Minibinder design against a carboxymuconolactone decarboxylase-like protein

The surface covered by the starting binder was a broad, largely helical stretch of the target, with hydrophobic side chains bordered by loops and charged groups. The target was a carboxymuconolactone decarboxylase-like domain-containing protein from Actinomycetota (possibly just one domain of it), and the binder was an 83-residue helical miniprotein. All structures and binding outcomes here were computed, not measured.

Target: MALTEYDSELDIDPMFATTHREVWRRLGECGTWWTGTERVAAMSEARAAFECQLCSERSDALSPSMIEGTHDSVSELPRQAVELVHKLTTDPGRLTQEWANATIDALGEERYVELAIIVCTQYVIESFAKCLGLALLELPTPGEGAPSQVRPTDVGDVGAWVSQTLDKALANVSRAGSLVPDTEVLWRDIVQCHYSRGPEFAELVWNRALSRPQTELVASTVSALNECFY

Starting binder: SFFPFYMFARVFGSEDPEEARRFAAARRFAERFAGDIDEEFFERLMDEFDLSPEQFAFLLFFGDPEVLEILRRVFERRRERKH

Modelled complex:
């Protein structure tokens, strides 16, 4: 394997580069509900969202839903797909049931879930690169093929905005995107890669090198992660 | 303040009470202590514990754009010191 695609003077564990490259390549493959070309287009839209005027105005607004307009799109994706990608990338904390219902009505819940997983997974990989001063990865080459359009049979209404697995043996984070399992595995791979460092952070509380608020920050983060996965 | 783990849970509107409580705690954590996460905080962590950048990787699930920018500045400064 070539040295990391990360031009790094930092001693970065090869696990991150290996995992990030494989997940990145697979984000561009043909999915269950979107083609490879459409998935890569969504990835380009997620990058474009950071330069989008509508997104910027909404992020600064007290009531973002009151600001109407058209996104600065860079692809041929349907308008509602562009809306999903841009809104999720720049302002996920203010998503509402009403917004989700309208977007799901326009795209279908399966297409909604698949794009959402792509955006969240890409966000982690690109945030890692930005944080470390690394160049962003080139968008993947779109994979060939047509989506299978196979919906899992063991999904249903469990109170979320979209259908999720009825299998209660799975961890909660693994159930969230379970409507599109072949793409959700990419999110799970990134989560497992990054969460491998949780125990090391747990040790920080014991040293008391941190202020009380900082200690509570670390302890709460580790506790939240442990409850999600164990 | 927004972080990837919250993004993922939020977009699907999950209503598992235990999961919702954990996500609410993580969000409150980010909002309550945002002003306590600064360059000095990360410099102390790196100096005190000899931490590598990967050891902060799980914070990317709880880091909002402001925290990520702070991390970027810290790593950029440490890279410049090696030159």
């Amino acid at each position: 394997m070539a040295l990391t695609e990360y031009d790094s003077e930092l001693d970065i564990d090869p696990m991150f580069a290996t995992t990030h490259r494989e997940v990145w390549r697979r984000l561009g493959e043909c999915g269950t509900w979107w083609t490879g070309t459409e998935r890569v287009a969504a990835m380009s839209e997620a990058r474009a969202a950071f330069e989008c005027q509508l997104c910027s105005e909404r992020s600064d607004a007290l009531s973002p839903s009151m600001i109407e307009g058209t996104h600065d799109s860079v692809s041929e994706l349907p308008r509602q797909a562009v809306e999903l990608v841009h809104k999720l990338t720049t302002d996920p904390g203010r998503l509402t049931q009403e917004w989700a219902n309208a977007t799901i009505d326009a795209l279908g819940e399966e297409r909604y879930v698949e794009l959402a997983i792509i955006v969240c997974t890409q966000y982690v990989i690109e945030s890692f690169a930005k944080c470390l001063g690394l160049a962003l990865l080139e968008l993947p080459t779109p994979g060939e093929g047509a989506p299978s359009q196979v919906r899992p049979t063991d999904v249903g209404d469990v109170g979320a905005w979209v259908s999720q697995t009825l299998d209660k043996a799975l961890a909660n984070v693994s159930r969230a995107g379970s409507l599109v399992p072949d793409t959700e595995v990419l999110w799970r791979d990134i989560v497992q890669c990054h969460y491998s460092r949780g125990p090391e952070f747990a040790e920080l509380v014991w040293n008391r090198a941190l202020s009380r608020p900082q200690t509570e920050l670390v302890a709460s983060t580790v506790s939240a992660l442990n409850e999600c996965f164990y | 303040s927004f972080f990837p783990f919250y993004m993922f849970a939020r977009v699907f509107g999950s209503e598992d009470p235990e999961e919702a409580r954990r996500f609410a705690a993580a969000r409150r954590f980010a909002e309550r202590f945002a002003g306590d996460i600064d360059e000095e905080f990360f410099e102390r962590l790196m100096d005190e514990f000899d931490l590598s950048p990967e050891q902060f990787a799980f914070l990317l699930f709880f880091g909002d754009p402001e925290v990520l920018e702070i991390l970027r500045r810290v790593f950029e400064r440490r890279r410049e010191r090696k030159h």

Each candidate made one or more swaps in the binder and was compared with the baseline, the best design up to that point.

1. D16A ranked about level with the baseline and was not kept. The aspartate, in the loop after the binder's first helix, had hydrogen-bonded to target N172, whereas alanine found no lasting partner. That bond appeared dispensable.

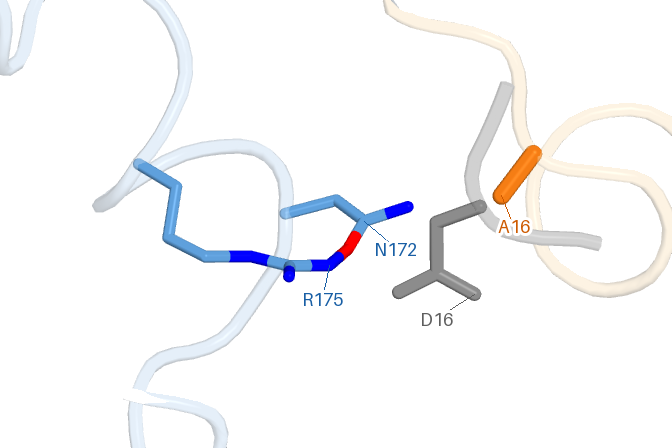
D16A beside target N172 and R175, with the old side chain in gray, the new one in orange and target residues in blue. In every panel, a dashed line is a polar contact in that particular model; the description keeps to bonds found in a majority of the models.

2. F29E was predicted to be tolerated, with no real gain, so the baseline stood. In binder helix 2, the phenylalanine had rested against target E216 and L217, while glutamate only grazed target S220. A new salt bridge between binder E54 and target R197 may have offset the loss.

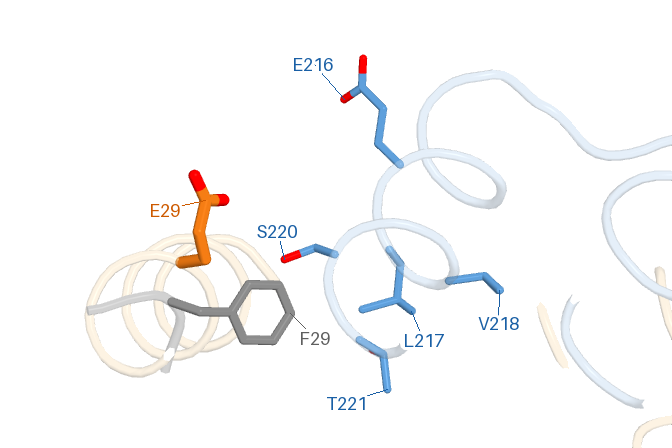
F29E with target E216, L217, S220 and T221.

3. R10M+L45V+R79M was predicted to bind worse. Binder R10, in helix 1, and R79, in helix 5, had hydrogen-bonded to the backbone of target L95 and G133 respectively, which methionine's side chain cannot do. Binder L45, in helix 3, had been marginal to the interface. The candidate could not be placed reliably on the target, and no single swap could be blamed.

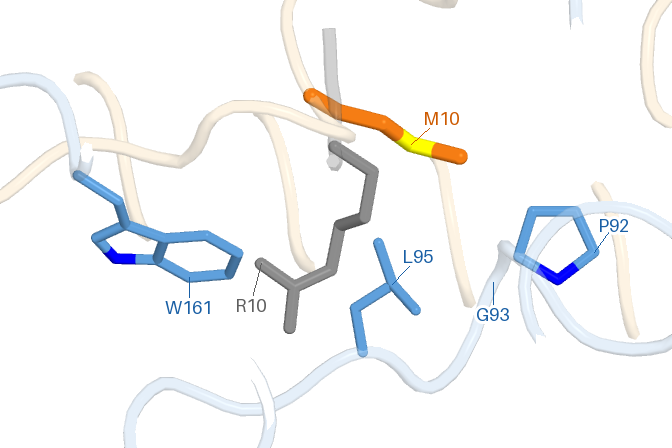
R10M with target P92, G93, L95 and W161.

4. R10W came out behind in the prediction, also without a dependable placement. Tryptophan is rigid and bulky, and probably could not reproduce arginine's flexible reach to the backbone of target L95. Changing this position alone was enough to set the design back.

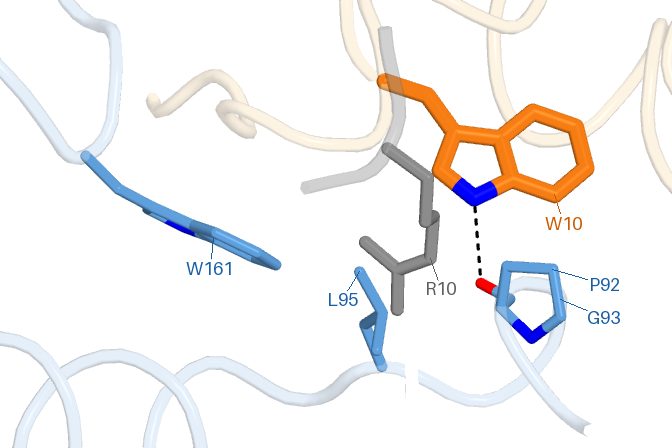
R10W with target P92, G93, L95 and W161.

5. R27H+D36A+F58A ranked better and became the baseline. In binder helix 4, F58 had lain against target R197, G198, F201, T221 and L225. With the binder repositioned, A58 sat against target F16 and formed a backbone hydrogen bond to target H194. The loop swap D36A gave up contact with target P213 and Q214, while H27 in helix 2 just brushed target G93. Removing the ring may have let helix 4 settle differently, but the swaps were not tested separately.

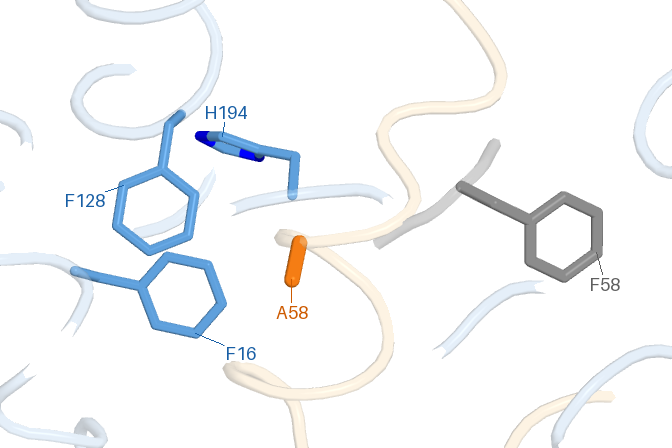
F58A with target F16, F128 and H194, the old binder overlaid on the new pose.

6. I37Y was expected to hurt binding. Neither residue at this binder loop position kept a stable hold on the target, and the small contact changes elsewhere did not explain the result.

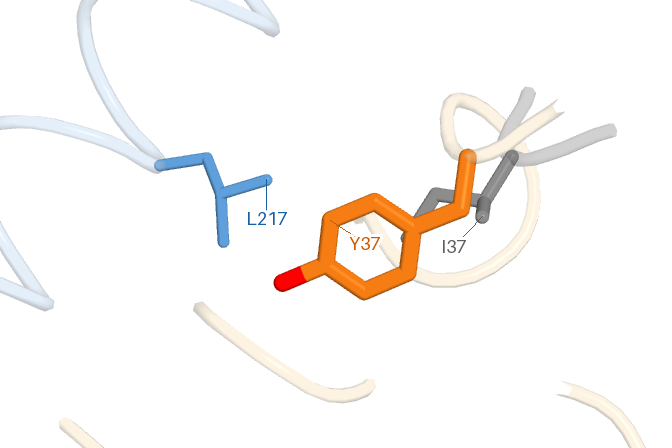
I37Y near target L217.

7. F49L was predicted to be advantageous and was carried forward. The phenylalanine in binder helix 3 had touched target F201, L204, V205, R208 and L210. Leucine traded that packing for a backbone hydrogen bond to target R208, and binder F5 gained contact with target Y195. The smaller hydrophobic side chain may have allowed the main chain a better approach.

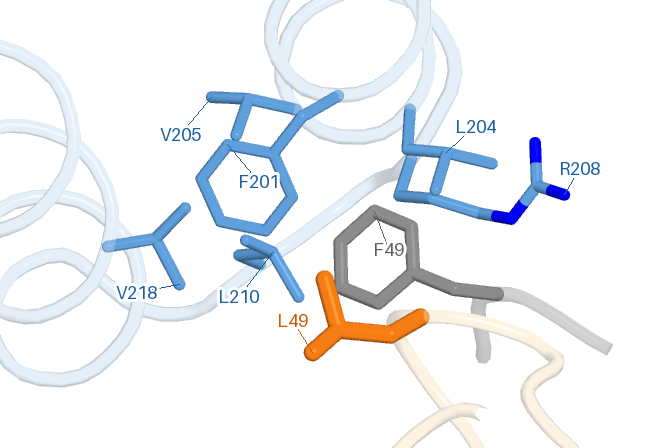
F49L with target F201, L204, V205, R208 and L210.

8. F61A came out far behind in the prediction. This residue, in the loop after binder helix 4, had pressed its ring against target F201, V218 and T221. Alanine met target V124 instead as the binder moved, and binder F2 and F3 lost contacts too. The ring probably served as a hydrophobic anchor that a methyl group could not replace.

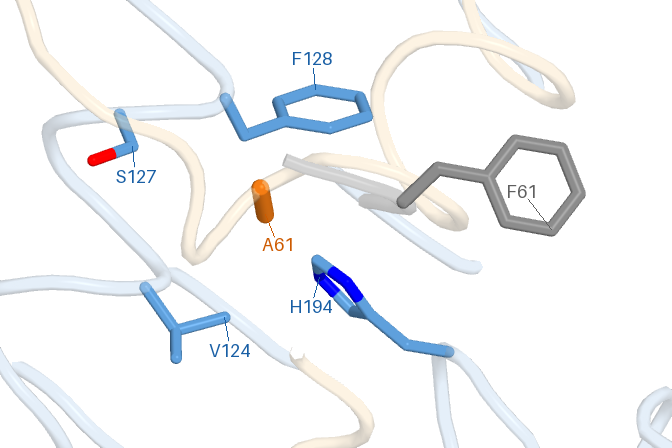
F61A with target V124, S127, F128 and H194, the old binder overlaid on the new pose.

9. E15R+L45I+P53Q ranked worse. Binder loop residue E15 had simply leaned on target G159, whereas arginine added a salt bridge to target D157 and hydrogen bonds to the backbone of target G159 and A160. Binder Q53, in helix 4, engaged target L132, and I45 stayed peripheral. These gains did not account for the outcome, though lost packing by binder F3, F5 and F12 may have outweighed them.

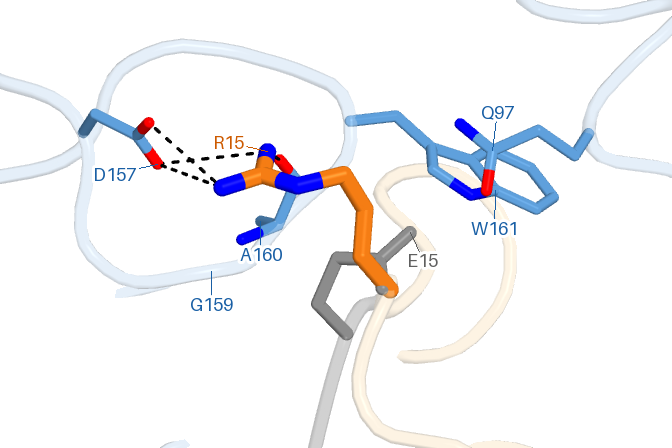
E15R with target D157, G159, A160 and W161, the old binder overlaid on the new pose.

10. R10V was predicted to be damaging. Valine could not make arginine's hydrogen bond to the backbone of target L95 and only skimmed target W161, while the binder shifted. With both a large and a small hydrophobic replacement behind on their own, arginine's long polar side chain seemed to matter in this arrangement.

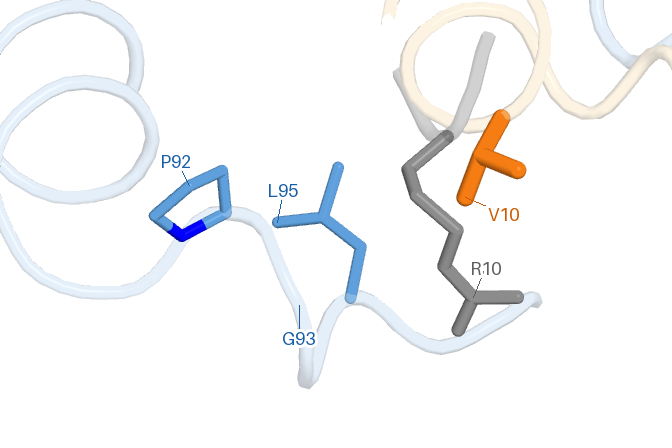
R10V with target P92, G93 and L95.

11. F5W+E15R+L68F was predicted to bind far worse. In binder helix 1, F5 had nestled among target V124, W187, V191 and Y195; tryptophan kept only W187 and reached toward target V173. Binder R15 again paired with target D157, and F68 in helix 5 retained leucine's contacts with target S127 and C131. The larger ring at position 5 may have fitted poorly, but its effect was not isolated.

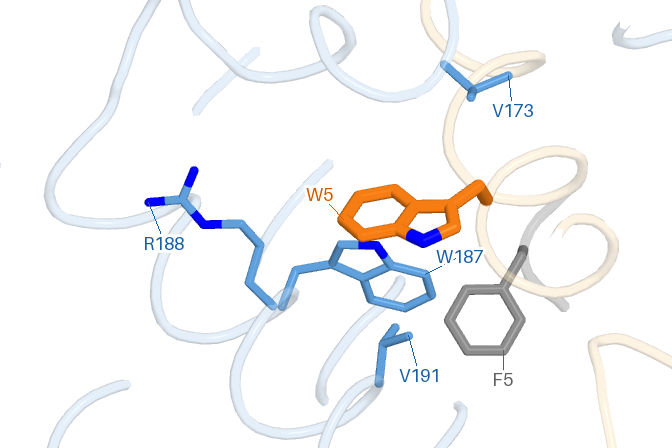
F5W with target V173, W187, R188 and V191, the old binder overlaid on the new pose.

12. E15L+A30R+L45F ranked far worse. None of the new side chains held on to the target, so binder position 15 lost target G159 and position 30, in helix 2, lost its slight touch on target L217. The binder moved, pulling its F5 off target V124 and W187. The added bulk may have disturbed the binder's own helical packing.

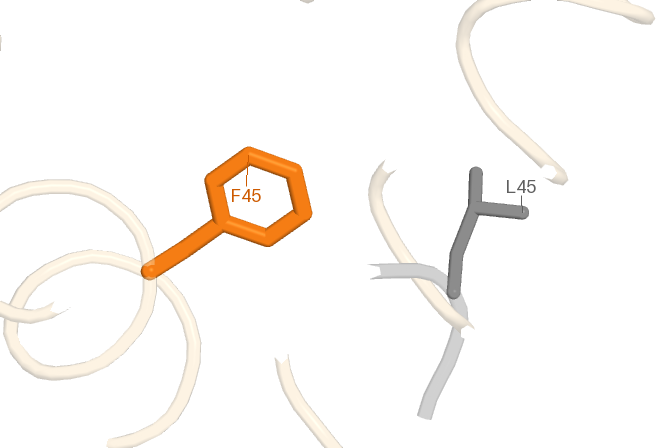
L45F, the old binder overlaid on the new pose, with no target residue close enough to draw.

13. R10E+R22E+E48P+L60M was expected to hurt badly. The charge reversals removed binder R10's bond to the backbone of target L95 and binder R22's salt bridge to target E227. Proline, which tends to disrupt helices, lost binder E48's backbone bond to target R208. In the shifted complex, binder loop residue M60 met target V218 instead of V124 and S127. Any of these could have contributed.

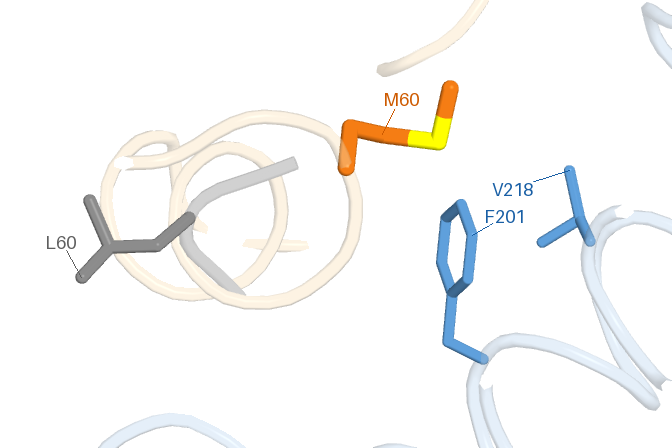
L60M with target F201 and V218, the old binder overlaid on the new pose.

14. F2L+R22K+E54D+F75M fell far behind in the prediction. Although each swap was fairly conservative, binder L2 lost most of the ring's contact with target P92 and Y123, and K22 lost the salt bridge to target E227. Binder D54, in helix 4, lay against target I12, F16 and F128, a greasy setting for a carboxylate, while M75 in helix 5 kept target C131 and L132. The separate costs were unknown.

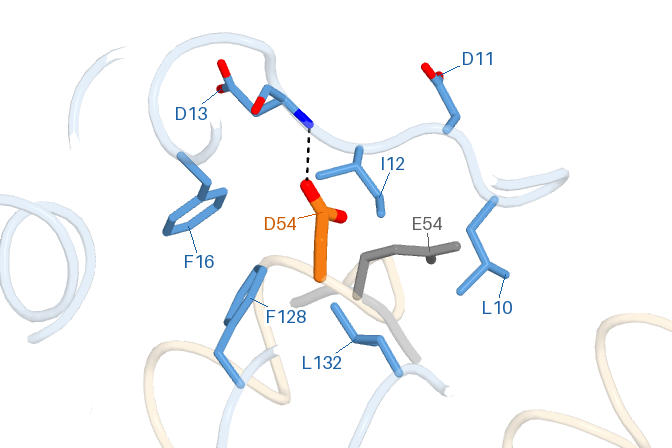
E54D with target D11, I12, D13, F16 and F128.

15. F5D+E31Y+E54V+F56M was predicted to bind far better and became the baseline. Binder D5 exchanged aromatic packing for a salt bridge to target R188 and contact with target V173. Binder V54 left glutamate's partners, target D11 and I12, for target F16, F128 and E200, where the two rings plausibly suited a nonpolar residue. Binder M56 newly reached target T221, while Y31 stayed off the interface. The binder also reseated, moving its F2 from target P92 to Y195, F201 and V218, so the credit belonged to the whole set.

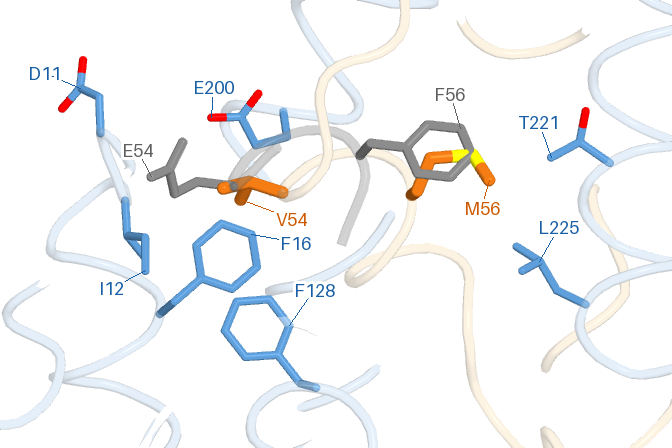
E54V and F56M with target F16, F128, E200 and T221.

16. F23L+F61A+F75L ranked worse. Binder F61 had by then sat among target V124, W187, V191, H194 and Y195, and alanine kept only V124 of these while picking up target S127 and F128. Binder L23, in helix 2, lost the ring's contacts with target N226, F229 and Y230, and L75 lost target L132. Reduced hydrophobic burial was the likely cause, consistent with the earlier F61A result.

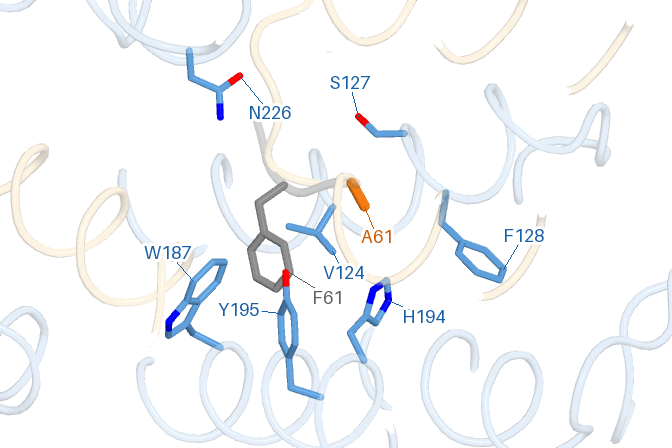
F61A with target V124, S127, F128, W187, H194 and Y195.

17. F2E+F8H+E48I+L59Y was predicted to be severely damaging. The binder adopted a different pose, with its positions 2, 8 and 48 disengaged. Binder F2 had lain against target Y195, F201 and V218, and binder F8 against target I117, C120, A176 and W187, surfaces that probably suited polar replacements poorly. Binder Y59 kept target Y195 but lost V222 and N226.

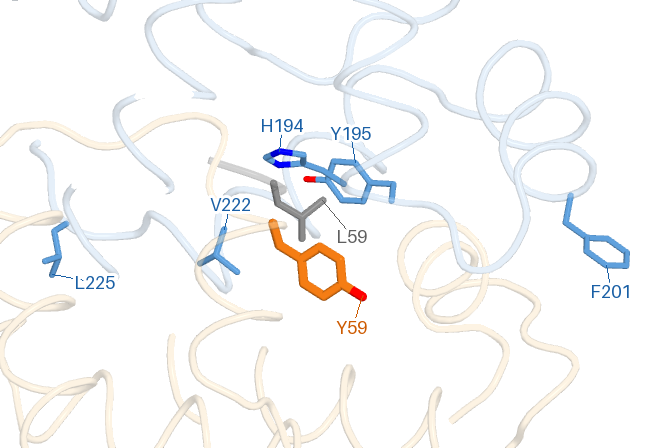
L59Y with target H194, Y195, F201, V222 and L225.

The best design overall was candidate 15, which carried F5D+R27H+E31Y+D36A+F49L+E54V+F56M+F58A. It was predicted to bind far better than the starting binder, with a confidently modelled interface.

Final binder: SFFPDYMFARVFGSEDPEEARRFAAAHRFAYRFAGAIDEEFFERLMDELDLSPVQMAALLFFGDPEVLEILRRVFERRRERKH

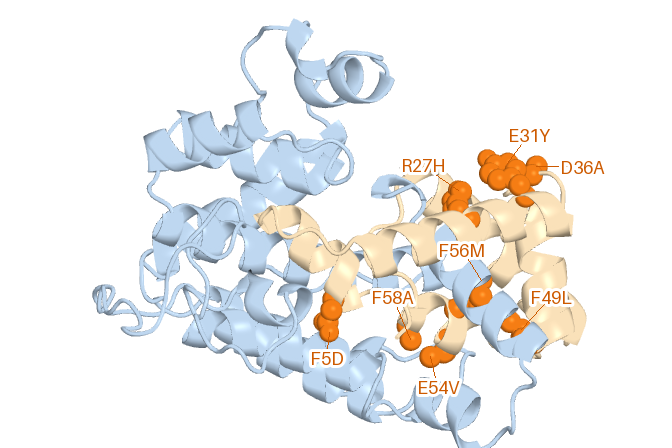
The final complex, with the target in pale blue, the binder in pale orange and side chains that differ from the start as orange spheres.

For this target, the predictions favored large hydrophobic side chains at the binder's main anchors. The clearest was F61, which ended up beside target W187, V191 and Y195. Binder F2 near target F201, F8 near target I117 and F23 near target F229 also looked important, though they were changed only in combinations. Binder V11 and F12, never swapped, held the patch around target Y112 and A116 in both the starting and final models.

The predictions also favored arginine at binder position 10, hydrogen-bonded to the target backbone (at F229 in the final model), and leucine over phenylalanine at 49. With less certainty, they favored small nonpolar residues at 54 and 58 beside target F16, and aspartate at 5 facing target R188. They argued against shrinking the aromatic anchors or making them polar, replacing R10, and adding bulk at 37. Extra contacts alone were a poor guide, since both candidates with a new salt bridge to target D157 ranked worse.